Student: The target is a DUF7352 domain-containing protein from Pseudomonas: MKTVHKHVIPTGPDGLELQLPQGFRLLKAEYLLVSKQVCCWIEVPTDPRLPLSALQLRLFRSGDGIPAAYAYVDTAIDALAPEAWHLYARQQEASRQVA

The starting design is a 94-residue minibinder: GRMSRRNYRRLMNRFLRFAREEMSPSDLRELEELLESRYEQLRSTSPEQILQYMIFAAEYIFSESSSDSEEIARFRRLMAEARRAMEGLVRELQ

Here is the predicted structure of the unmutated complex.
């Protein structure tokens, strides 16, 4: 069974760190005009006993440098500015194994 | 910041007072064990996100034990009440 949770994402360089059940999927990012915030929706398995994975979310403006470890998720448009907020995500990768 | 284990237990114990109103003793023990096991992973997230996880876990465990949609709906209303009642503590721990 799955569900969808909404997360408000800060615009600062610290972004948002989440701990999500494995099997999650990033869906959509949107700019909320009333609250003037970027949010995203994340589909998660409903079993909280699943292992948790760290997910780092950050917003970048057009022209910003983006660290190579971040992968594109979606772009949220503030139509009134206008401005584009590009959502990127980084997952913790498996550590190199020592034999 | 990172939440101390003392403050995590304050948040958890306050939350468990709500959950026990509808959860069986065995489900409540399962919930408490799960929440304790998650401290090290959750301590770096915000108090609001920690409470959201606690509610998420409680709703799952309750729904696994109940086949009655009215009981599940009542439990979700209890969880909404818990979130509102705990807003002050969440702000304090920010």
């Amino acid at each position: 069974m799955k569900t969808v949770h909404k997360h408000v994402i800060p615009t600062g360089p610290d972004g948002l760190e989440l701990q999500l059940p494995q099997g999650f999927r990033l869906l959509k990012a949107e700019y909320l005009l009333v609250s003037k915030q970027v949010c995203c929706w994340i589909e998660v398995p409903t079993d909280p006993r699943l292992p948790l994975s760290a997910l780092q979310l950050r917003l970048f403006r057009s022209g910003d440098g983006i660290p190579a470890a971040y992968a594109y998720v979606d772009t949220a448009i503030d139509a009134l500015a206008p401005e584009a907020w590009h959502l990127y995500a980084r997952q913790q990768e498996a550590s190199r194994q020592v034999a | 910041g990172r939440m101390s284990r003392r403050n995590y237990r304050r948040l958890m114990n306050r939350f468990l007072r709500f959950a026990r109103e509808e959860m069986s003793p065995s489900d409540l023990r399962e919930l408490e064990e799960l929440l304790e096991s998650r401290y090290e992973q959750l301590r770096s997230t915000s108090p609001e996100q920690i409470l959201q996880y606690m509610i998420f876990a409680a709703e799952y465990i309750f729904s696994e034990s109940s086949s009655d949609s009215e009981e599940i709906a009542r439990f979700r209303r209890l969880m909404a009440e818990a979130r509102r009642a705990m807003e002050g503590l969440v702000r304090e721990l920010q």

Where do they meet?

Tutor: The binder's second and third helices cover the target loop from T46 to P51 and nearby strand residues, including H5, Q19, P21, V44 and L52. Every structure and shift in binding here is computed, not measured.

Student: The first trial is T45N+Y60D. Binder T45, in a loop, touches target Q19, while Y60, on helix 3, lies along target T46 to R49. Does the variant bind better?

Tutor: No, it is predicted to bind far worse, with no reliable placement. Aspartate probably covers the loop poorly and may repel target D47.

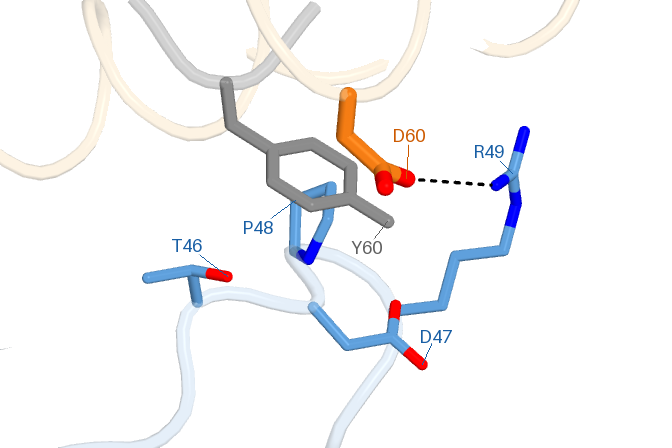
Y60D beside target T46 to R49, with the old side chain gray, the new orange and the target blue. In every panel, a dashed line is a polar contact in that particular model; the text follows the consensus of the predictions, so the two can differ.

Student: Binder Y53, on helix 3, touches target P48 and L52 and hydrogen-bonds to P48's backbone. Summarise the consequence of Y53E+Y60A.

Tutor: Greatly reduced binding is predicted, and the arrangement is uncertain. Losing both rings plausibly strips away packing around target P48.

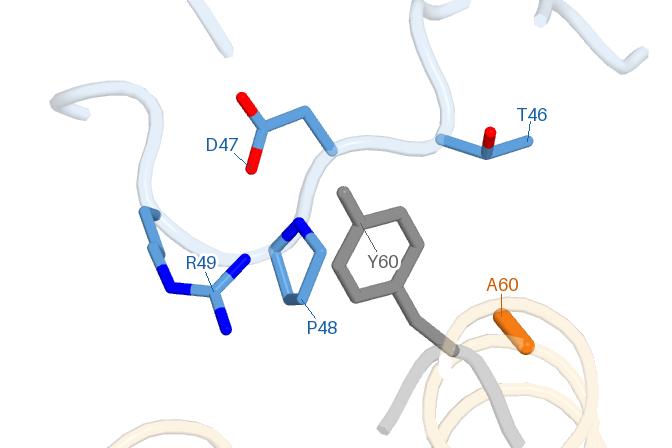
Y60A beside target T46 to R49.

Student: Binder Q41, on helix 2, meets target L52, and A57, on helix 3, meets target P48. Is Q41W+A57V harmful or helpful?

Tutor: Very harmful, the prediction suggests. No dependable contacts emerge, though either larger side chain might crowd the interface.

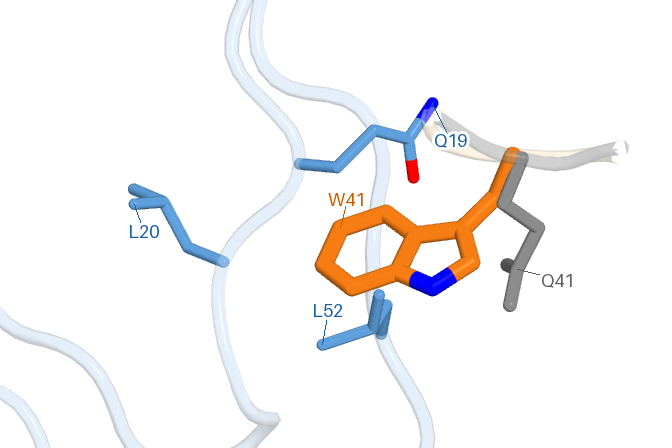
Q41W, overlaid on the earlier pose, near target Q19, L20 and L52.

Student: True or false: Q41W+Y53D, changing two neighbours of target L52, would boost affinity.

Tutor: False; predicted affinity drops steeply, leaving the docking unclear. Losing the tyrosine's packing and backbone bond may contribute.

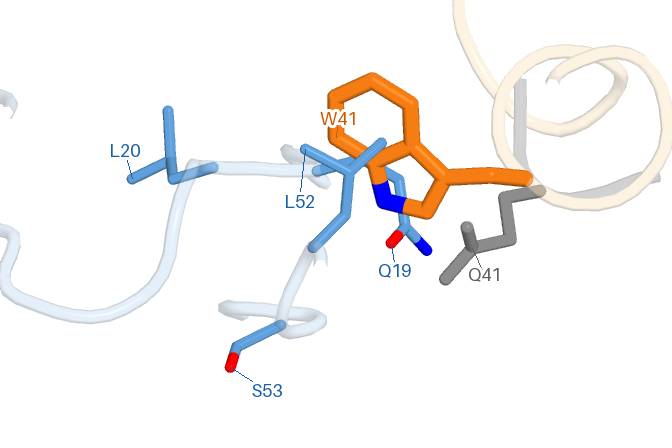
Q41W, overlaid on the earlier pose, near target Q19, L20, L52 and S53.

Student: Binder F56, on helix 3, nestles among target H5, P21, V44, T46 and P48. Evaluate F56Q+Y60F.

Tutor: Computed affinity decreases, without a trustworthy structure. Glutamine may suit that largely nonpolar patch poorly, though position 60 also loses its hydroxyl.

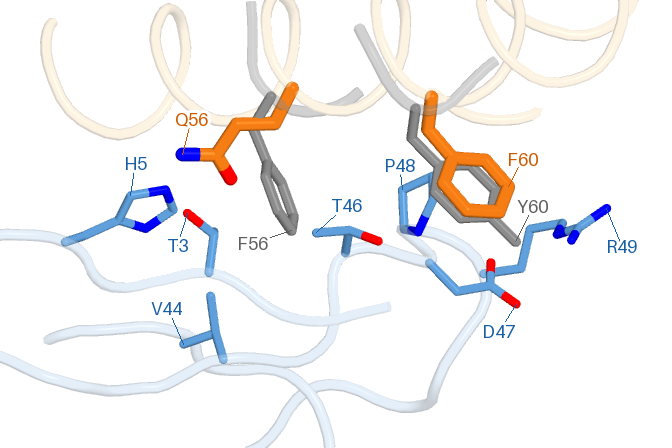
F56Q+Y60F with target T3, H5, V44 and T46 to R49.

Student: Binder T45 rests on target Q19, while Q52, on helix 3, grazes target H5 and H7. Would T45V+Q52R lose grip?

Tutor: No, its predicted grip tightens, and this becomes the working design. V45 packs against target E17, L18 and Q19, R52 hydrogen-bonds to target K6's backbone, and binder S44 gains a hydrogen bond to target E17. Valine's nonpolar surface or arginine's reach could be responsible.

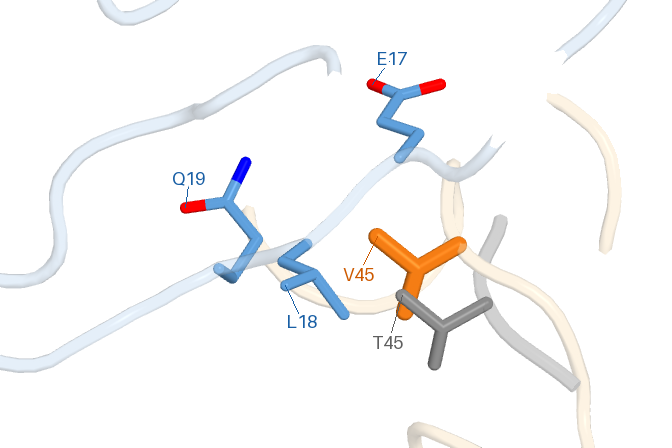
T45V beside target E17, L18 and Q19.

Student: Binder A57 sits against target P48, and Y60 now also hydrogen-bonds to target R49. Is binding better with A57W+Y60R?

Tutor: No, much worse in the prediction, which cannot settle on a placement. Tryptophan may not fit, and arginine may repel target R49.

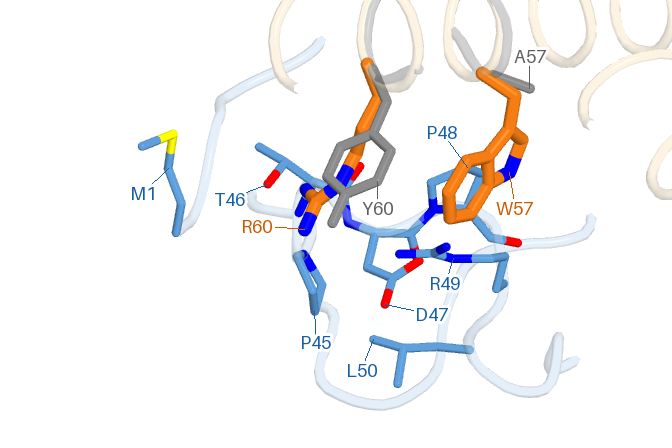
A57W+Y60R, overlaid on the earlier pose, with target M1 and P45 to L50.

Student: Summarise the consequence of S44Y+F56H, replacing the loop serine bonded to target E17 and the ring beside target P21.

Tutor: Sharply reduced binding is expected. The new contacts are unknown, but histidine's polarity may be unwelcome where phenylalanine packs.

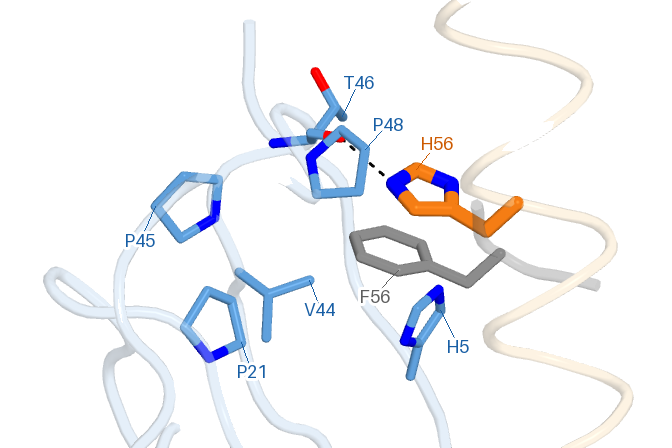
F56H among target H5, P21, V44, P45, T46 and P48.

Student: Binder I61, on helix 3, and E81, on helix 4, make no consistent contact with the target. Is I61Y+E81R harmful or helpful?

Tutor: Very helpful, according to the prediction, so both join the working design. Y61 only brushes target R49, and R81 has no lasting contact. Binder F56 gains packing on target D47, while E30's salt bridge to target R49 and S44's bond to target E17 disappear. These contacts don't explain so large a gain.

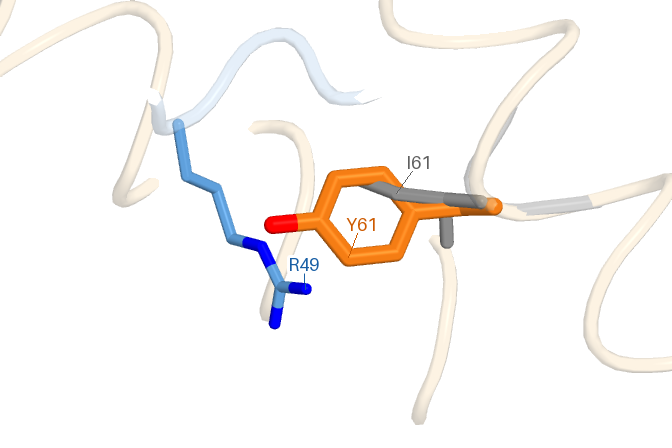
I61Y beside target R49.

Student: True or false: Y60R+Y61Q, replacing both tyrosines near target R49, would boost affinity.

Tutor: False; modelled affinity falls heavily, with no convincing arrangement. Lost ring packing and charge repulsion are plausible causes.

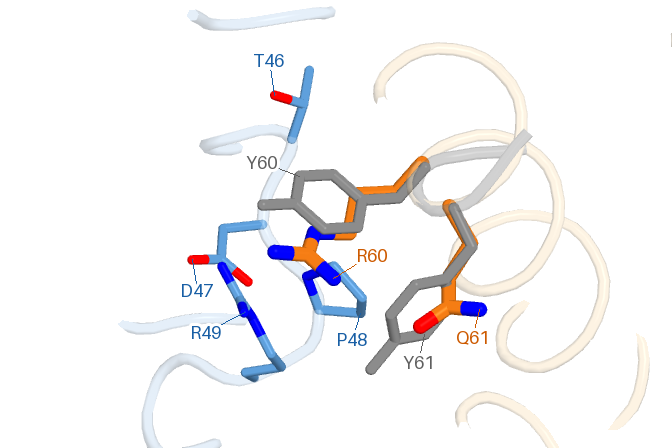
Y60R+Y61Q, overlaid on the earlier pose, with target T46 to R49.

Student: Binder L42, on helix 2, touches target Q19, and A57 touches target P48. Evaluate L42F+A57T.

Tutor: Predicted affinity decreases greatly. Both keep their partners, but binder L34 and R38 lose contacts with target R49, and V45 leaves target E17. Extra bulk may nudge the binder out of position.

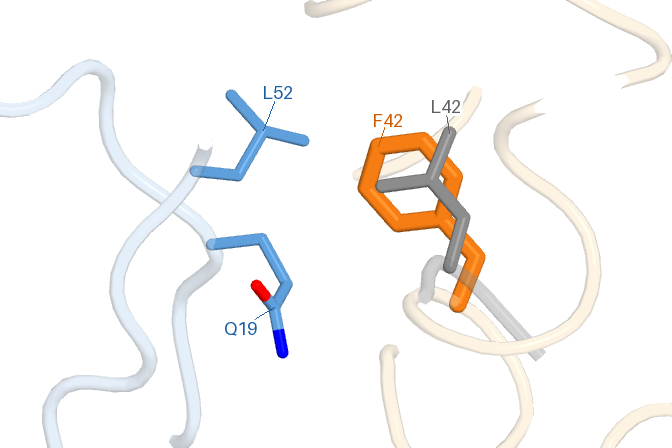
L42F beside target Q19 and L52.

Student: Binder V45 covers target E17 and L18, and Y53 holds target P48 and L52. Would V45A+Y53L lose grip?

Tutor: Yes, its computed grip loosens drastically, and its position is uncertain. Alanine offers less surface and leucine lacks a hydrogen-bonding hydroxyl; either could matter.

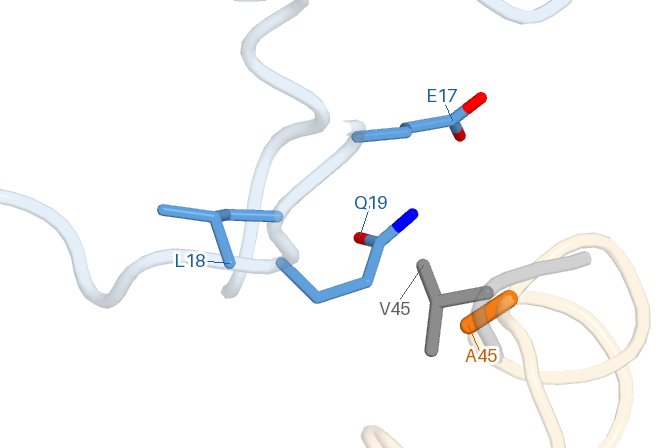
V45A beside target E17, L18 and Q19.

Student: Binder R38, on helix 2, hydrogen-bonds to the target backbone at P48, R49 and L50 and leans on target L52. Binder Q49, on helix 3, touches target L18. Is binding better with R38V+Q49F?

Tutor: No, it is predicted to be worse. F49 reaches target H7, L18, Q19 and L20, and S44 regains its bond, but V38 keeps only target L52. Binder Y53 and F56 also lose packing on target P48 and D47, respectively. The lost backbone bonds probably outweigh the gains.

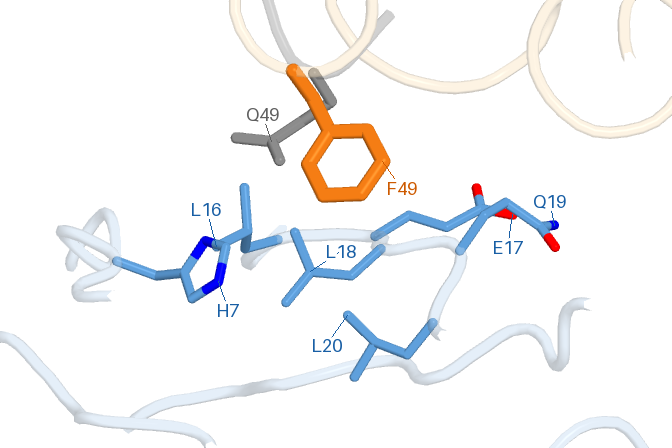
Q49F with target H7 and L16 to L20.

Student: Summarise the consequence of Q49D+Y60L, at the contacts with target L18 and the target loop.

Tutor: Much reduced binding is predicted, with no clear docking. A charge beside target L18 may be costly, as may losing tyrosine's ring and hydroxyl.

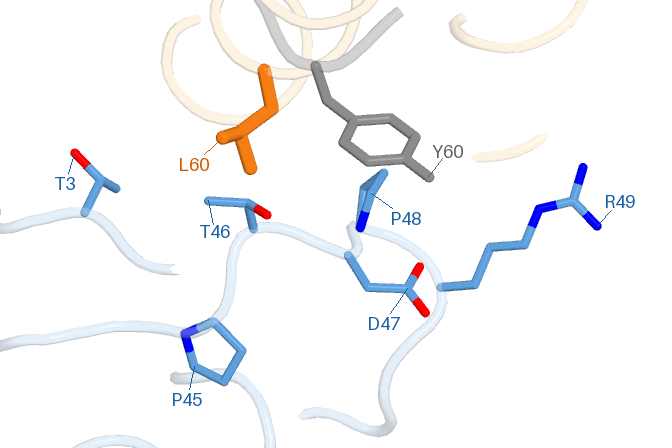
Y60L with target T3 and P45 to R49.

Student: R38E+Y60W replaces two residues hydrogen-bonded to the target loop. Harmful or helpful?

Tutor: Severely harmful, by prediction. The geometry is unresolved, but glutamate cannot donate arginine's hydrogen bonds, and tryptophan may fit differently from tyrosine.

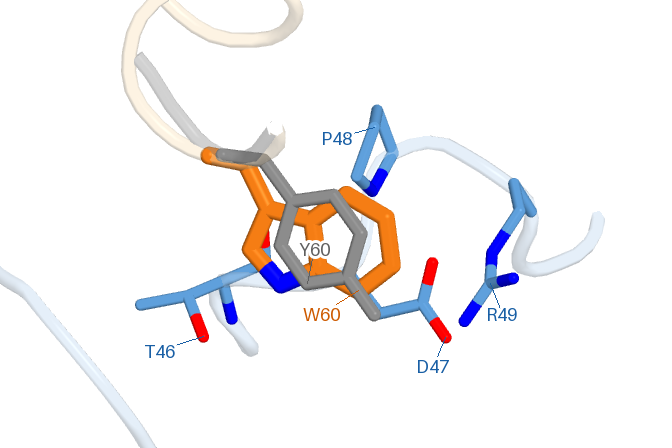
Y60W, overlaid on the earlier pose, with target T46 to R49.

Student: True or false: R38L+R52S, replacing the arginines bonded to the target's loop and K6, would boost affinity.

Tutor: False; expected affinity plunges. L38 merely skims target L52, S52 makes no steady contact, and F56 loses target D47. The missing backbone bonds are the likely cause.

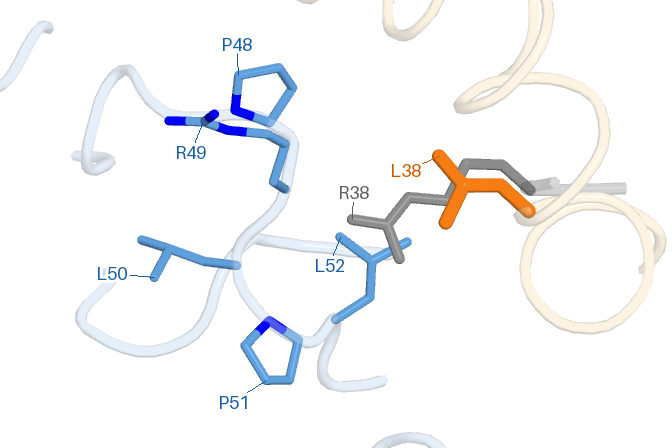
R38L beside target P48 to L52.

Student: Binder F56 and A57 both press on target P48. Evaluate F56Y+A57S.

Tutor: Computed affinity decreases sharply, and no credible complex emerges. Each change adds a hydroxyl, which may be costly to bury there.

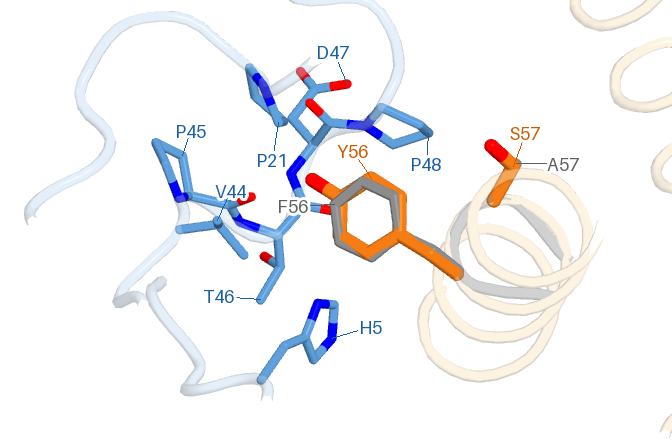
F56Y+A57S, overlaid on the earlier pose, with target H5, P21 and V44 to P48.

Student: Binder L42 meets target Q19, and V45 meets target E17 and L18. Would L42A+V45I lose grip?

Tutor: Yes, its modelled grip loosens. I45 adds target Q19, but A42 loses it, and F56 loses target D47. Isoleucine apparently doesn't make up for leucine's packing.

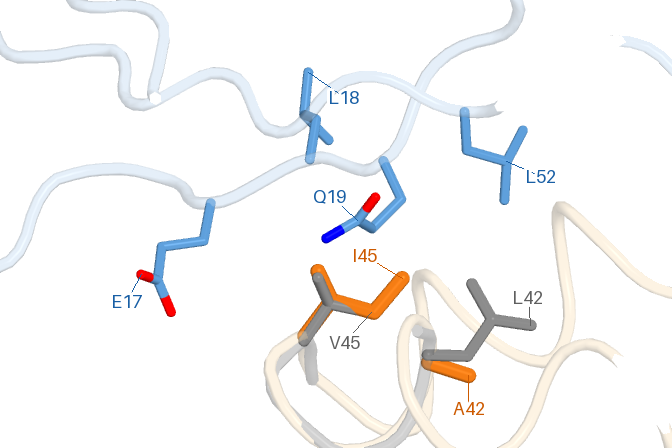
L42A+V45I with target E17, L18, Q19 and L52.

Student: Is binding better with V45H+Y60M, at the contacts with target E17, L18 and the loop?

Tutor: No, far worse is the prediction, with the placement in doubt. Methionine lacks tyrosine's ring and hydroxyl, and histidine may pack poorly against the strand.

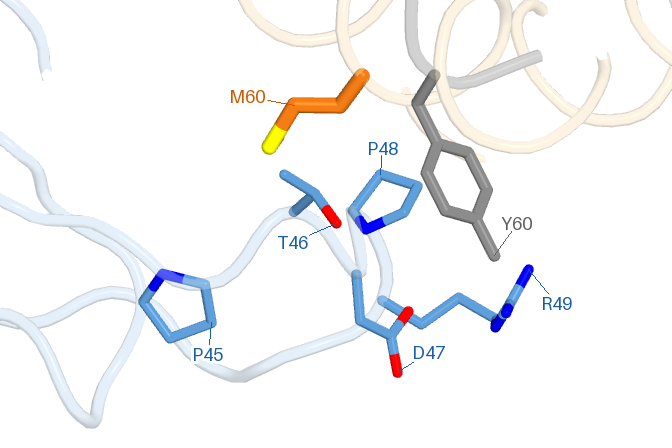
Y60M beside target P45 to R49.

Student: Which design comes out best overall?

Tutor: The one carrying T45V+Q52R+I61Y+E81R. It is predicted to bind far better than the start, with a confidently modelled interface: GRMSRRNYRRLMNRFLRFAREEMSPSDLRELEELLESRYEQLRSVSPEQILRYMIFAAEYYFSESSSDSEEIARFRRLMARARRAMEGLVRELQ

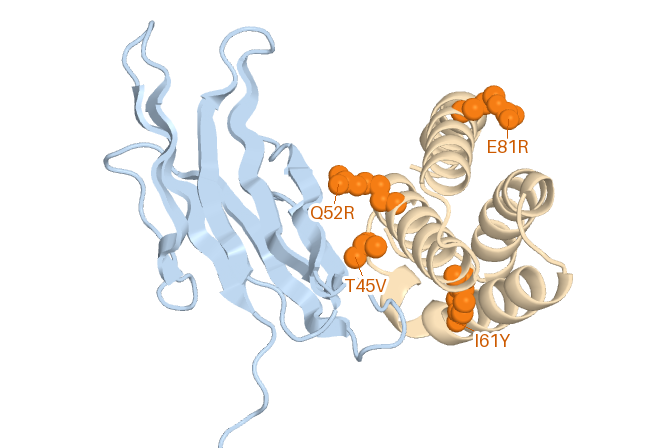
The final complex, with the target pale blue, the binder pale orange and the changed side chains as orange spheres.

Student: What does this target want from a binder?

Tutor: The predictions favor surrounding target P48 with the binder's aromatic Y53, F56 and Y60 and a small A57, with the tyrosines also supplying hydrogen bonds. They favor long hydrogen-bond donors, binder R38 and R52, that reach the target backbone, and medium nonpolar side chains, L42 and V45, along target E17 to Q19. Y61 with R81 is favored too, for unclear reasons.

They argue against polar groups at binder position 56, extra bulk at 57, and replacing R38, Y53 or Y60. Because the changes all come in pairs, each single-position preference remains an inference.